Q: The target is a DUF1667 domain-containing protein from Bacillota, possibly just one domain of it, with this sequence: MRELTCIRCPMGCVMSIEEKDGQFIVTGNTCPRGREYAVSEMTNPVRTFSVAVRVKGGDRGAVAVRVDGAVNKKYILPVADFARHMTLTAPVKEGQIIAENVLGSGANLIATAAVNGVER

The starting binder is a nanobody, numbered sequentially along its chain: QVQLVESGGGLVQAGGSLRLSCTASGYTFSFLLMAWYRQAPGKERELVAAIYEDGSTMYADSVKGRFTISRDNTKNTVSLQMDSLKPEDTAVYYCNAYGRRSSGYGYEQFWGQGTQVTVSS

Modelled complex:
């Protein structure tokens, strides 16, 4: 069971939603739009997030990267795991695309800061 | 230049098994990740299974315990053993891989053309 606050009207209803046997059970909504919002959150919940990636040959050993758009939250752990397996080679530019359409999420993984190279 | 070629698709009865294989050519290093995606008519393409160079794996919940992904890093080959197949597994299956860009600026991905898997009831 999960709690959500509806954003579809000024009432701000606190709802409970759970999935049973492939169906969604929503309580606490005052109007049909609250149910629609709760079901959408359970079926296509989207998030933005960032993770750290190792950098070789730079003035820092890691850089934070982020998705450049909202992605289904099911991608958070897989993308974090993907980032854990990556190693970038300096230099890294801020905003640099590290992986396009990461794991089929619909978003790119981009660097949030620069990492300068060091001498060979 | 880099090509991914799938094989092993076909028609199978529910409860049956198939083994998909994908071999990369035109890439001389090991891929960071090799994966299988699938797309059923009217649905979005979804990740089925992935395997990293170090052998660690990811599976979609819907296939966990029924599908097994494996890879041969020396041949850049990835395989998907699909057991206990269900009609819901009917889709085009695509091979996918992530490799370092030649410039060293991160990773790019490559896709195969897809192979049809049809599971009849």

Where do they meet?

A: The site spans a helical stretch of the target, including P78, D81, F82 and H85, and loop segments M86 to T89 and Q96 to G104. The binder's CDR1 and CDR2 face the helix, CDR3 reaches target F82 and hydrogen-bonds to the loop backbone, and framework Y37 meets target L103. All structures and binding effects here come from a computer model's assessment of the interface, not from measurements. Each design is built on and compared with the incumbent, the best so far.

Q: What does R101K, in CDR3, do?

A: It ranks about the same, so the starting design remains the incumbent. The arginine only grazes target E100, and the lysine has no lasting contact. The replacement keeps the positive charge and gives up little.

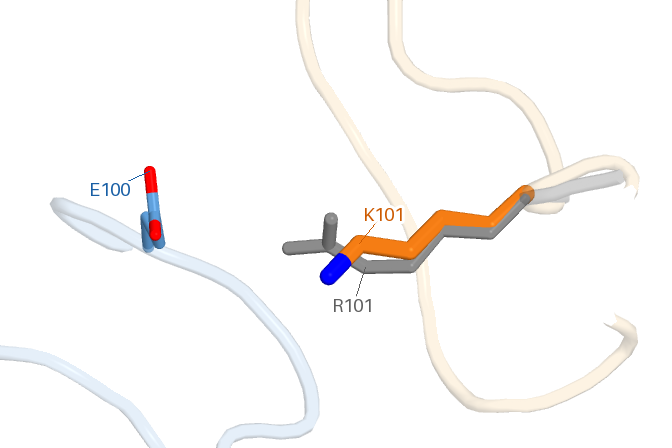
R101K beside target E100, with the old side chain gray, the new one orange and target residues blue. Here and below, any dashes link polar atoms that lie close in one sampled model; the text follows the consensus of the predictions, so the two can differ.

Q: And L33M, in CDR1?

A: The ranking is essentially unchanged, and leucine stays. Leucine rests against target F82, while the longer, flexible methionine also reaches target L103. Either hydrophobic side chain seems to suit this nonpolar patch.

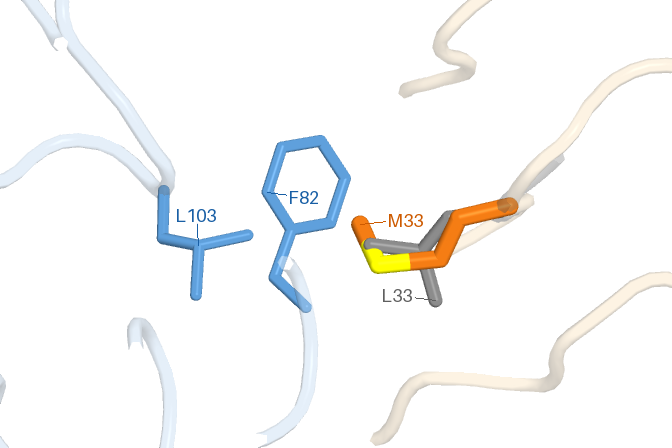
L33M with target F82 and L103.

Q: How about Y105F+Y107H, both in CDR3?

A: That design ranks far worse and is dropped. In the incumbent, binder Y105 skims target Q96 and I97, while binder Y107 lies against target M86, hydrogen-bonds to the backbone of T87 and pairs backbone to backbone with I98. The variant cannot be placed reliably. Trading the well-connected Y107 for a shorter, more polar histidine is the likelier cause, though the pair leaves that unproven.

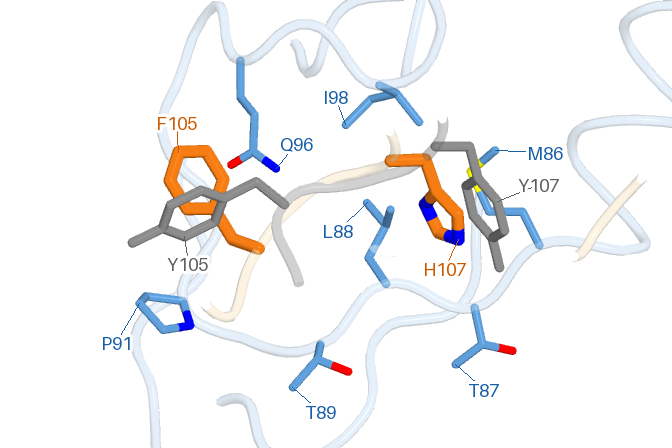
Y105F+Y107H among target M86, T87, Q96 and I98.

Q: What happens with L32T, in CDR1?

A: It ranks level with the incumbent and is not kept. Leucine sits against target F82 and H85, which the smaller threonine only brushes. Binder D54 loses its hydrogen bond to target H85, but binder Y52 gains one to the backbone of target D81, and binder M58 also meets D81. These shifts may offset each other.

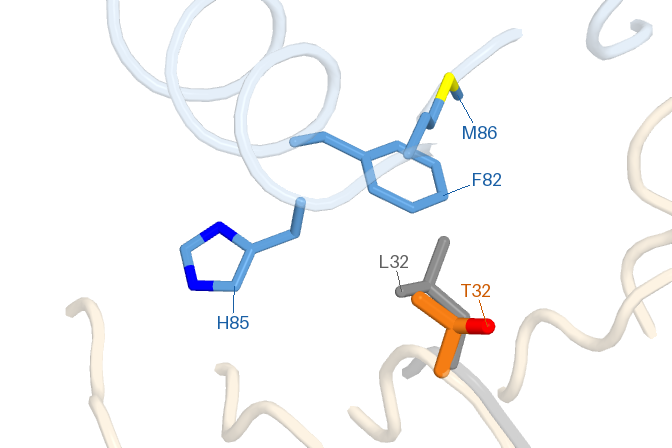
L32T near target F82, H85 and M86.

Q: What of S56P+G99A, in CDR2 and CDR3?

A: There is no real change in rank, and the incumbent stands. Proline lacks the hydroxyl of serine, and binder positions 56 and 54 both lose their hydrogen bonds to target H85. Binder position 99 makes no stable contact either way. Binder Y98 loses its bond to the backbone of target N101, while binder G104 gains a backbone pairing with target T89. The bonds to H85 look dispensable, at least in this combination.

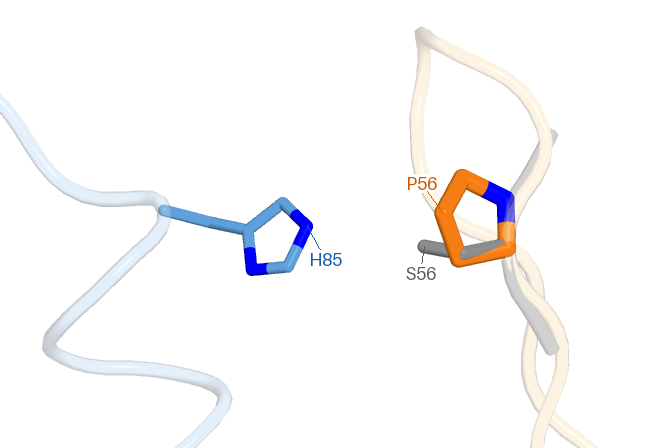
S56P next to target H85.

Q: How does Y107L, in CDR3, fare?

A: It ranks lower, so tyrosine stays. Leucine preserves the backbone pairing with target I98, but contacts target F82 in place of M86 and loses the hydrogen bond to the backbone of T87. This suggests that hydrophobic bulk is not enough here, and that tyrosine's reach and hydroxyl matter.

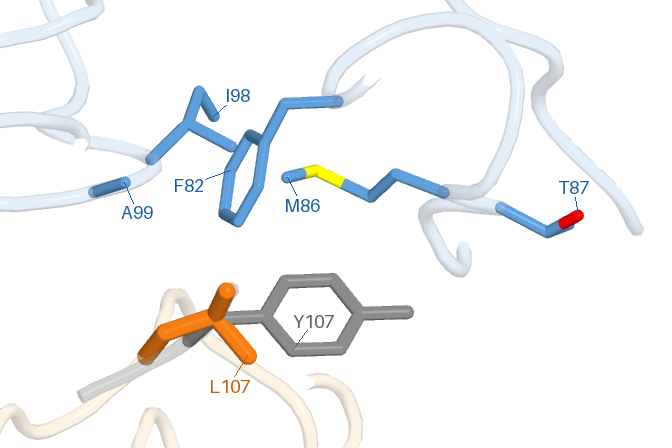
Y107L with target F82, M86, T87 and I98.

Q: And M58Y+S103N, in CDR2 and CDR3?

A: This design ranks better and becomes the incumbent. Binder position 58 lies against target P78 before and after, and an aromatic face often stacks well on a proline ring. Neither residue at binder position 103 holds a contact, and binder Y98 loses its bond to the backbone of target N101. Better packing at P78 is plausible, but neither replacement can be credited separately.

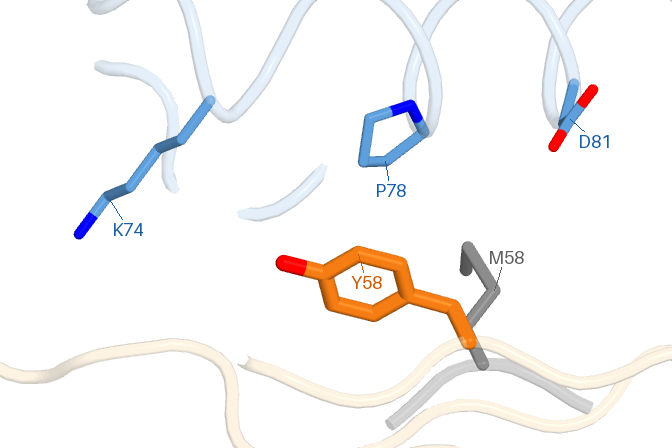
M58Y near target K74, P78 and D81.

Q: What about Y52F+G104S, also in CDR2 and CDR3?

A: It ranks far lower and is set aside. Binder Y52 nestles among target D81, F82 and H85 and hydrogen-bonds to the backbone of F82, while binder G104 lightly meets target T89. No trustworthy binding arrangement emerges for the variant. Phenylalanine lacks the bonding hydroxyl, and serine may restrict a turn that needs glycine, so either could be responsible.

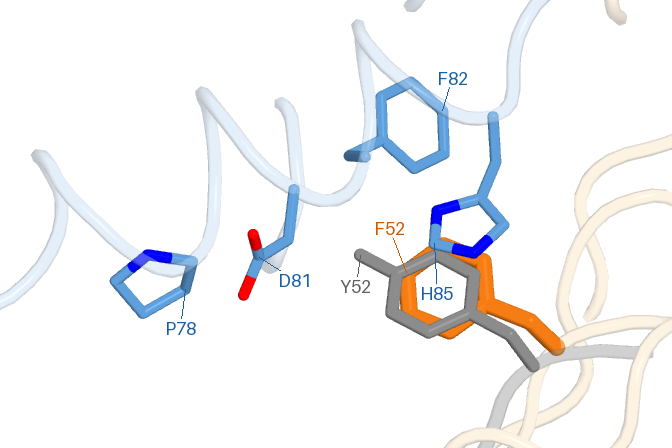
Y52F with target P78, D81, F82 and H85.

Q: What does G106P do to CDR3?

A: The design is predicted to bind more weakly, and glycine is retained. Glycine only skims target L88, Q96 and I98, whereas proline presses against I97, I98 and E100. Binder Y98 and Y105 gain contacts too, but binder Y107 loses its bond to the backbone of target T87, and binder L32 leaves target M86. The rigid proline may reshape the loop at a cost the added contacts cannot repay.

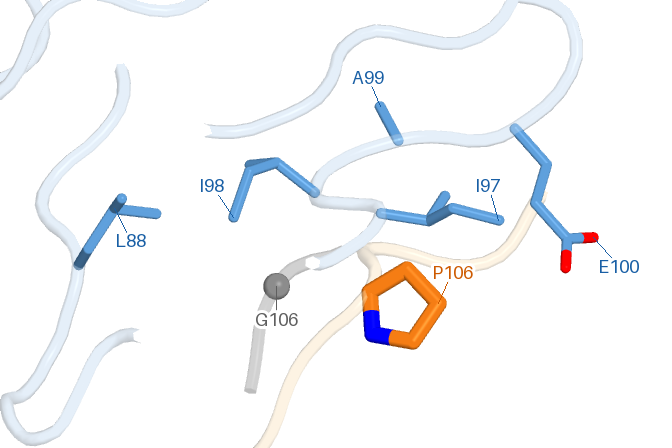
G106P beside target L88, I97, I98 and E100.

Q: How about Y98E+R100H, both in CDR3?

A: It ranks far worse, leaving the incumbent in place. Binder Y98 lies against target F82 and bonds to the backbone of L103, while binder R100 bonds to target T89 and the backbone of T87. The variant's placement is too uncertain to read contacts from. Glutamate would put a charge on a hydrophobic patch, and histidine lacks arginine's reach, but their effects cannot be separated.

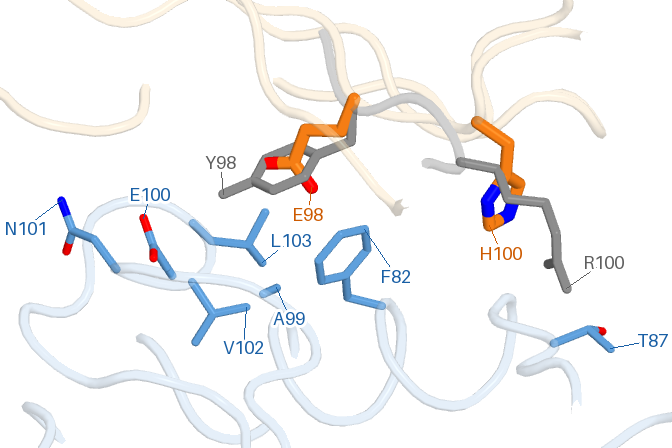
Y98E+R100H overlaid on the incumbent's pose, with target F82, T87 and L103.

Q: And G106S+Q109E, in the same loop?

A: This pair ranks lower and is not adopted. Serine makes only glancing contact with target I97 and I98. Binder Q109 hydrogen-bonds to the backbone of target E100, but glutamate loses that bond, and binder L32 slips off target M86. Glutamate lacks the amide donor and brings like charges close, which could explain the result, as could losing glycine's flexibility.

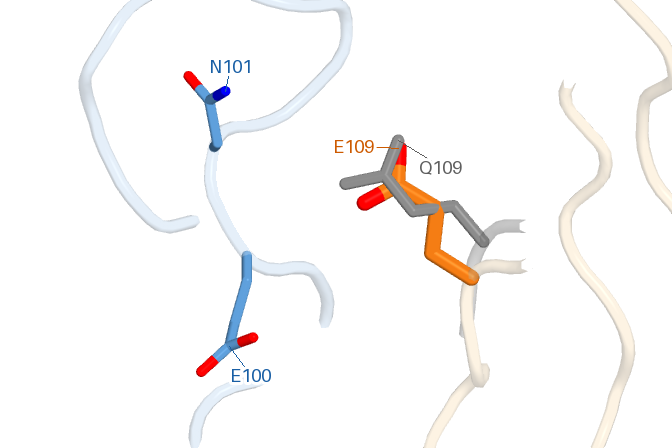
Q109E with target E100 and N101.

Q: What happens with Y98W, in CDR3?

A: It is predicted to bind more tightly and takes over as the incumbent. Tryptophan gives up tyrosine's hydrogen bond to the backbone of target L103, keeps the contact with target F82 and extends to target A99 and V102. Covering more of this hydrophobic patch appears to be worth more than the lost bond.

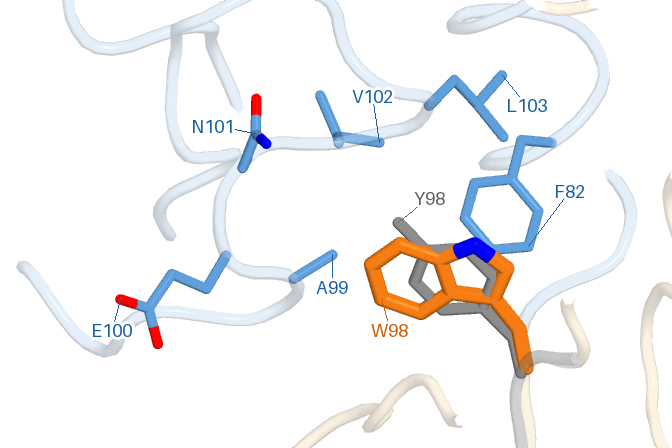
Y98W among target F82, A99, V102 and L103.

Q: What of S30I+Y58F, in CDR1 and CDR2?

A: The design ranks about the same, so neither replacement is kept. Binder position 30 has no persistent contact as serine or isoleucine. Phenylalanine meets target P78 just as tyrosine does, suggesting that the hydroxyl at binder position 58 contributes little.

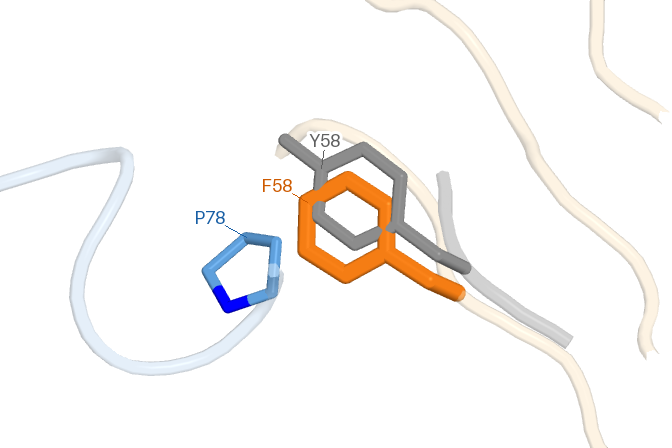
Y58F against target P78.

Q: How does L32G+G106W, in CDR1 and CDR3, fare?

A: It ranks far lower and is discarded. Binder L32 touches target F82, H85 and M86, and binder G106 lies loosely beside target L88, Q96 and I98. The variant yields no dependable complex. Glycine strips a side chain from one contact site while tryptophan may crowd the other, and either or both could be at fault.

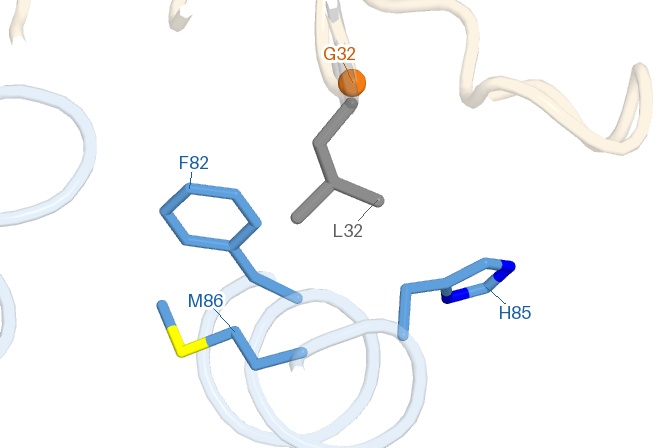
L32G overlaid on the incumbent's pose, with target F82, H85 and M86.

Q: And R100S+Y107P, in CDR3?

A: This ranks worse, and the incumbent holds. Binder R100 only grazes target T87 and T89 in this incumbent, and serine loses even that. Proline contacts target F82 and M86 but loses tyrosine's bonds to the backbones of T87 and I98, consistent with having neither a hydroxyl nor a backbone NH. Binder Y37 gains a bond to the backbone of target G104, while packing at target D81 and V102 is lost. The proline is the likelier cause, though it is not isolated.

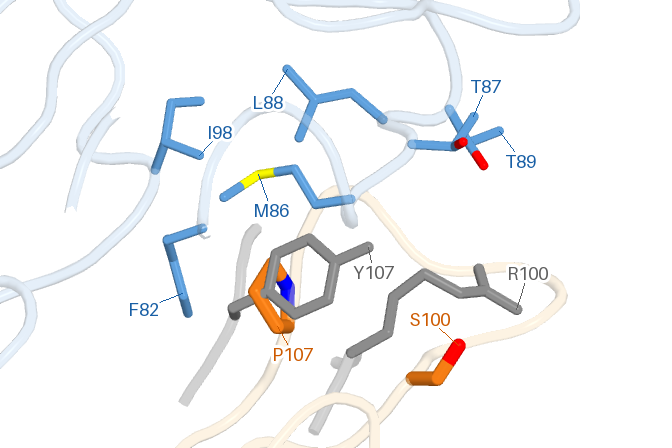
R100S+Y107P near target F82, M86, T87, T89 and I98.

Q: What about S102P+Y105S, also in CDR3?

A: It ranks higher and is the new incumbent. Binder position 102 holds no contact before or after. Binder Y105 only brushes target P91, Q96 and I97, whereas serine hydrogen-bonds through its backbone to Q96. Further bonds link binder R100 to target T89, binder R101 to the backbone of target I97, and the backbones of binder G104 and target T89. Proline may stiffen the loop and the smaller serine may let it settle closer, but the gain belongs to the pair.

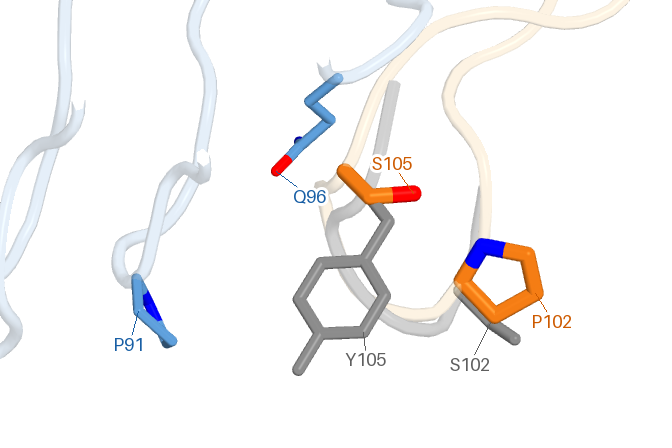
S102P+Y105S with target P91 and Q96.

Q: What does L32P+W98F, in CDR1 and CDR3, do?

A: The design is predicted to bind more weakly and is not kept. Proline retains target M86 but loses F82 and H85. Phenylalanine retains target F82 but loses A99, V102 and L103. Nearby contacts shift, with binder Y37 bonding to the backbone of target G104 instead of L103, and binder R100 losing its bond to target T89. Both replacements reduce hydrophobic coverage, which probably contributes.

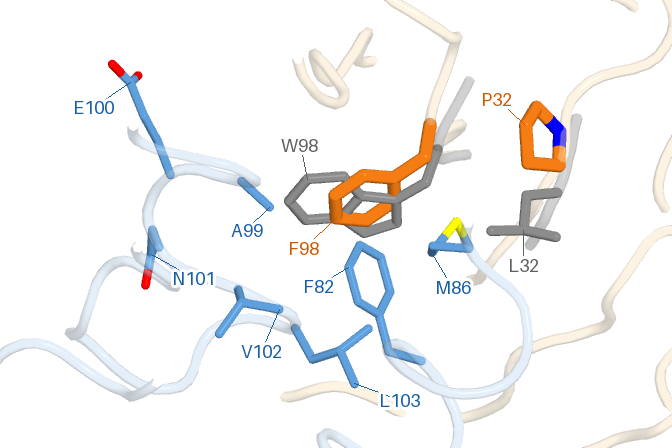
L32P+W98F with target F82, M86, A99, V102 and L103.

Q: And L32N+S105N, in the same two loops?

A: It ranks on a par with the incumbent, which stays. Binder N32 keeps target F82 and trades packing against H85 and M86 for a hydrogen bond to the backbone of H85. Binder N105 keeps its backbone bond to target Q96 and also rests against it, while binder Y107 adds target L88. Small polar residues seem acceptable at both positions, at least together.

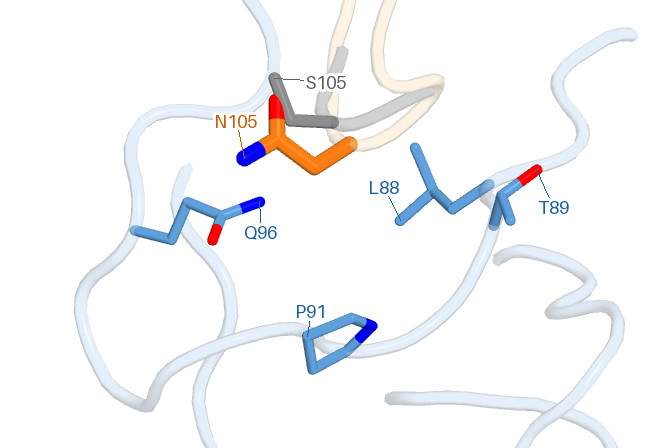
S105N near target L88, T89, P91 and Q96.

Q: Which design is best overall?

A: The one carrying M58Y+Y98W+S102P+S103N+Y105S, which ranks far better than the start and has a confidently predicted interface: QVQLVESGGGLVQAGGSLRLSCTASGYTFSFLLMAWYRQAPGKERELVAAIYEDGSTYYADSVKGRFTISRDNTKNTVSLQMDSLKPEDTAVYYCNAWGRRPNGSGYEQFWGQGTQVTVSS

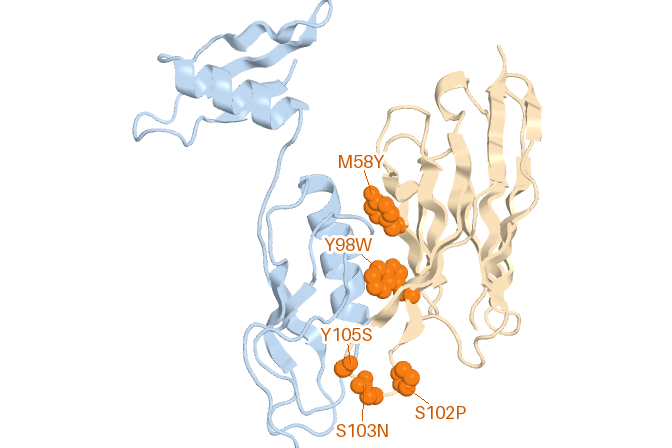
The whole final complex, with the target pale blue, the binder pale orange and side chains that differ from the start as orange spheres.

Q: What does this target want from a binder?

A: The predictions favor hydrophobic cover around target F82 and hydrogen bonds along the neighboring loop backbone. The clearest preferences are tryptophan at binder position 98, spanning target F82, A99, V102 and L103, and tyrosine at binder position 107, linking target M86, T87 and I98. Binder Y52 and Q109 also look worth keeping for their bonds to the target backbone, though both are replaced only in pairs.

The favored design has an aromatic ring at binder position 58 against target P78, and a CDR3 with P102 and a small polar residue at 105, in which R100, R101 and G104 bond to the target. Binder position 33 accepts leucine or methionine, and 32 tolerates threonine or asparagine.

The predictions argue against proline at binder position 106 and leucine at 107. Less certainly, because the evidence comes from pairs, they disfavor other replacements of binder G104, G106 or Y107, glycine or proline at 32, a smaller ring at 98, and glutamate at 98 or 109.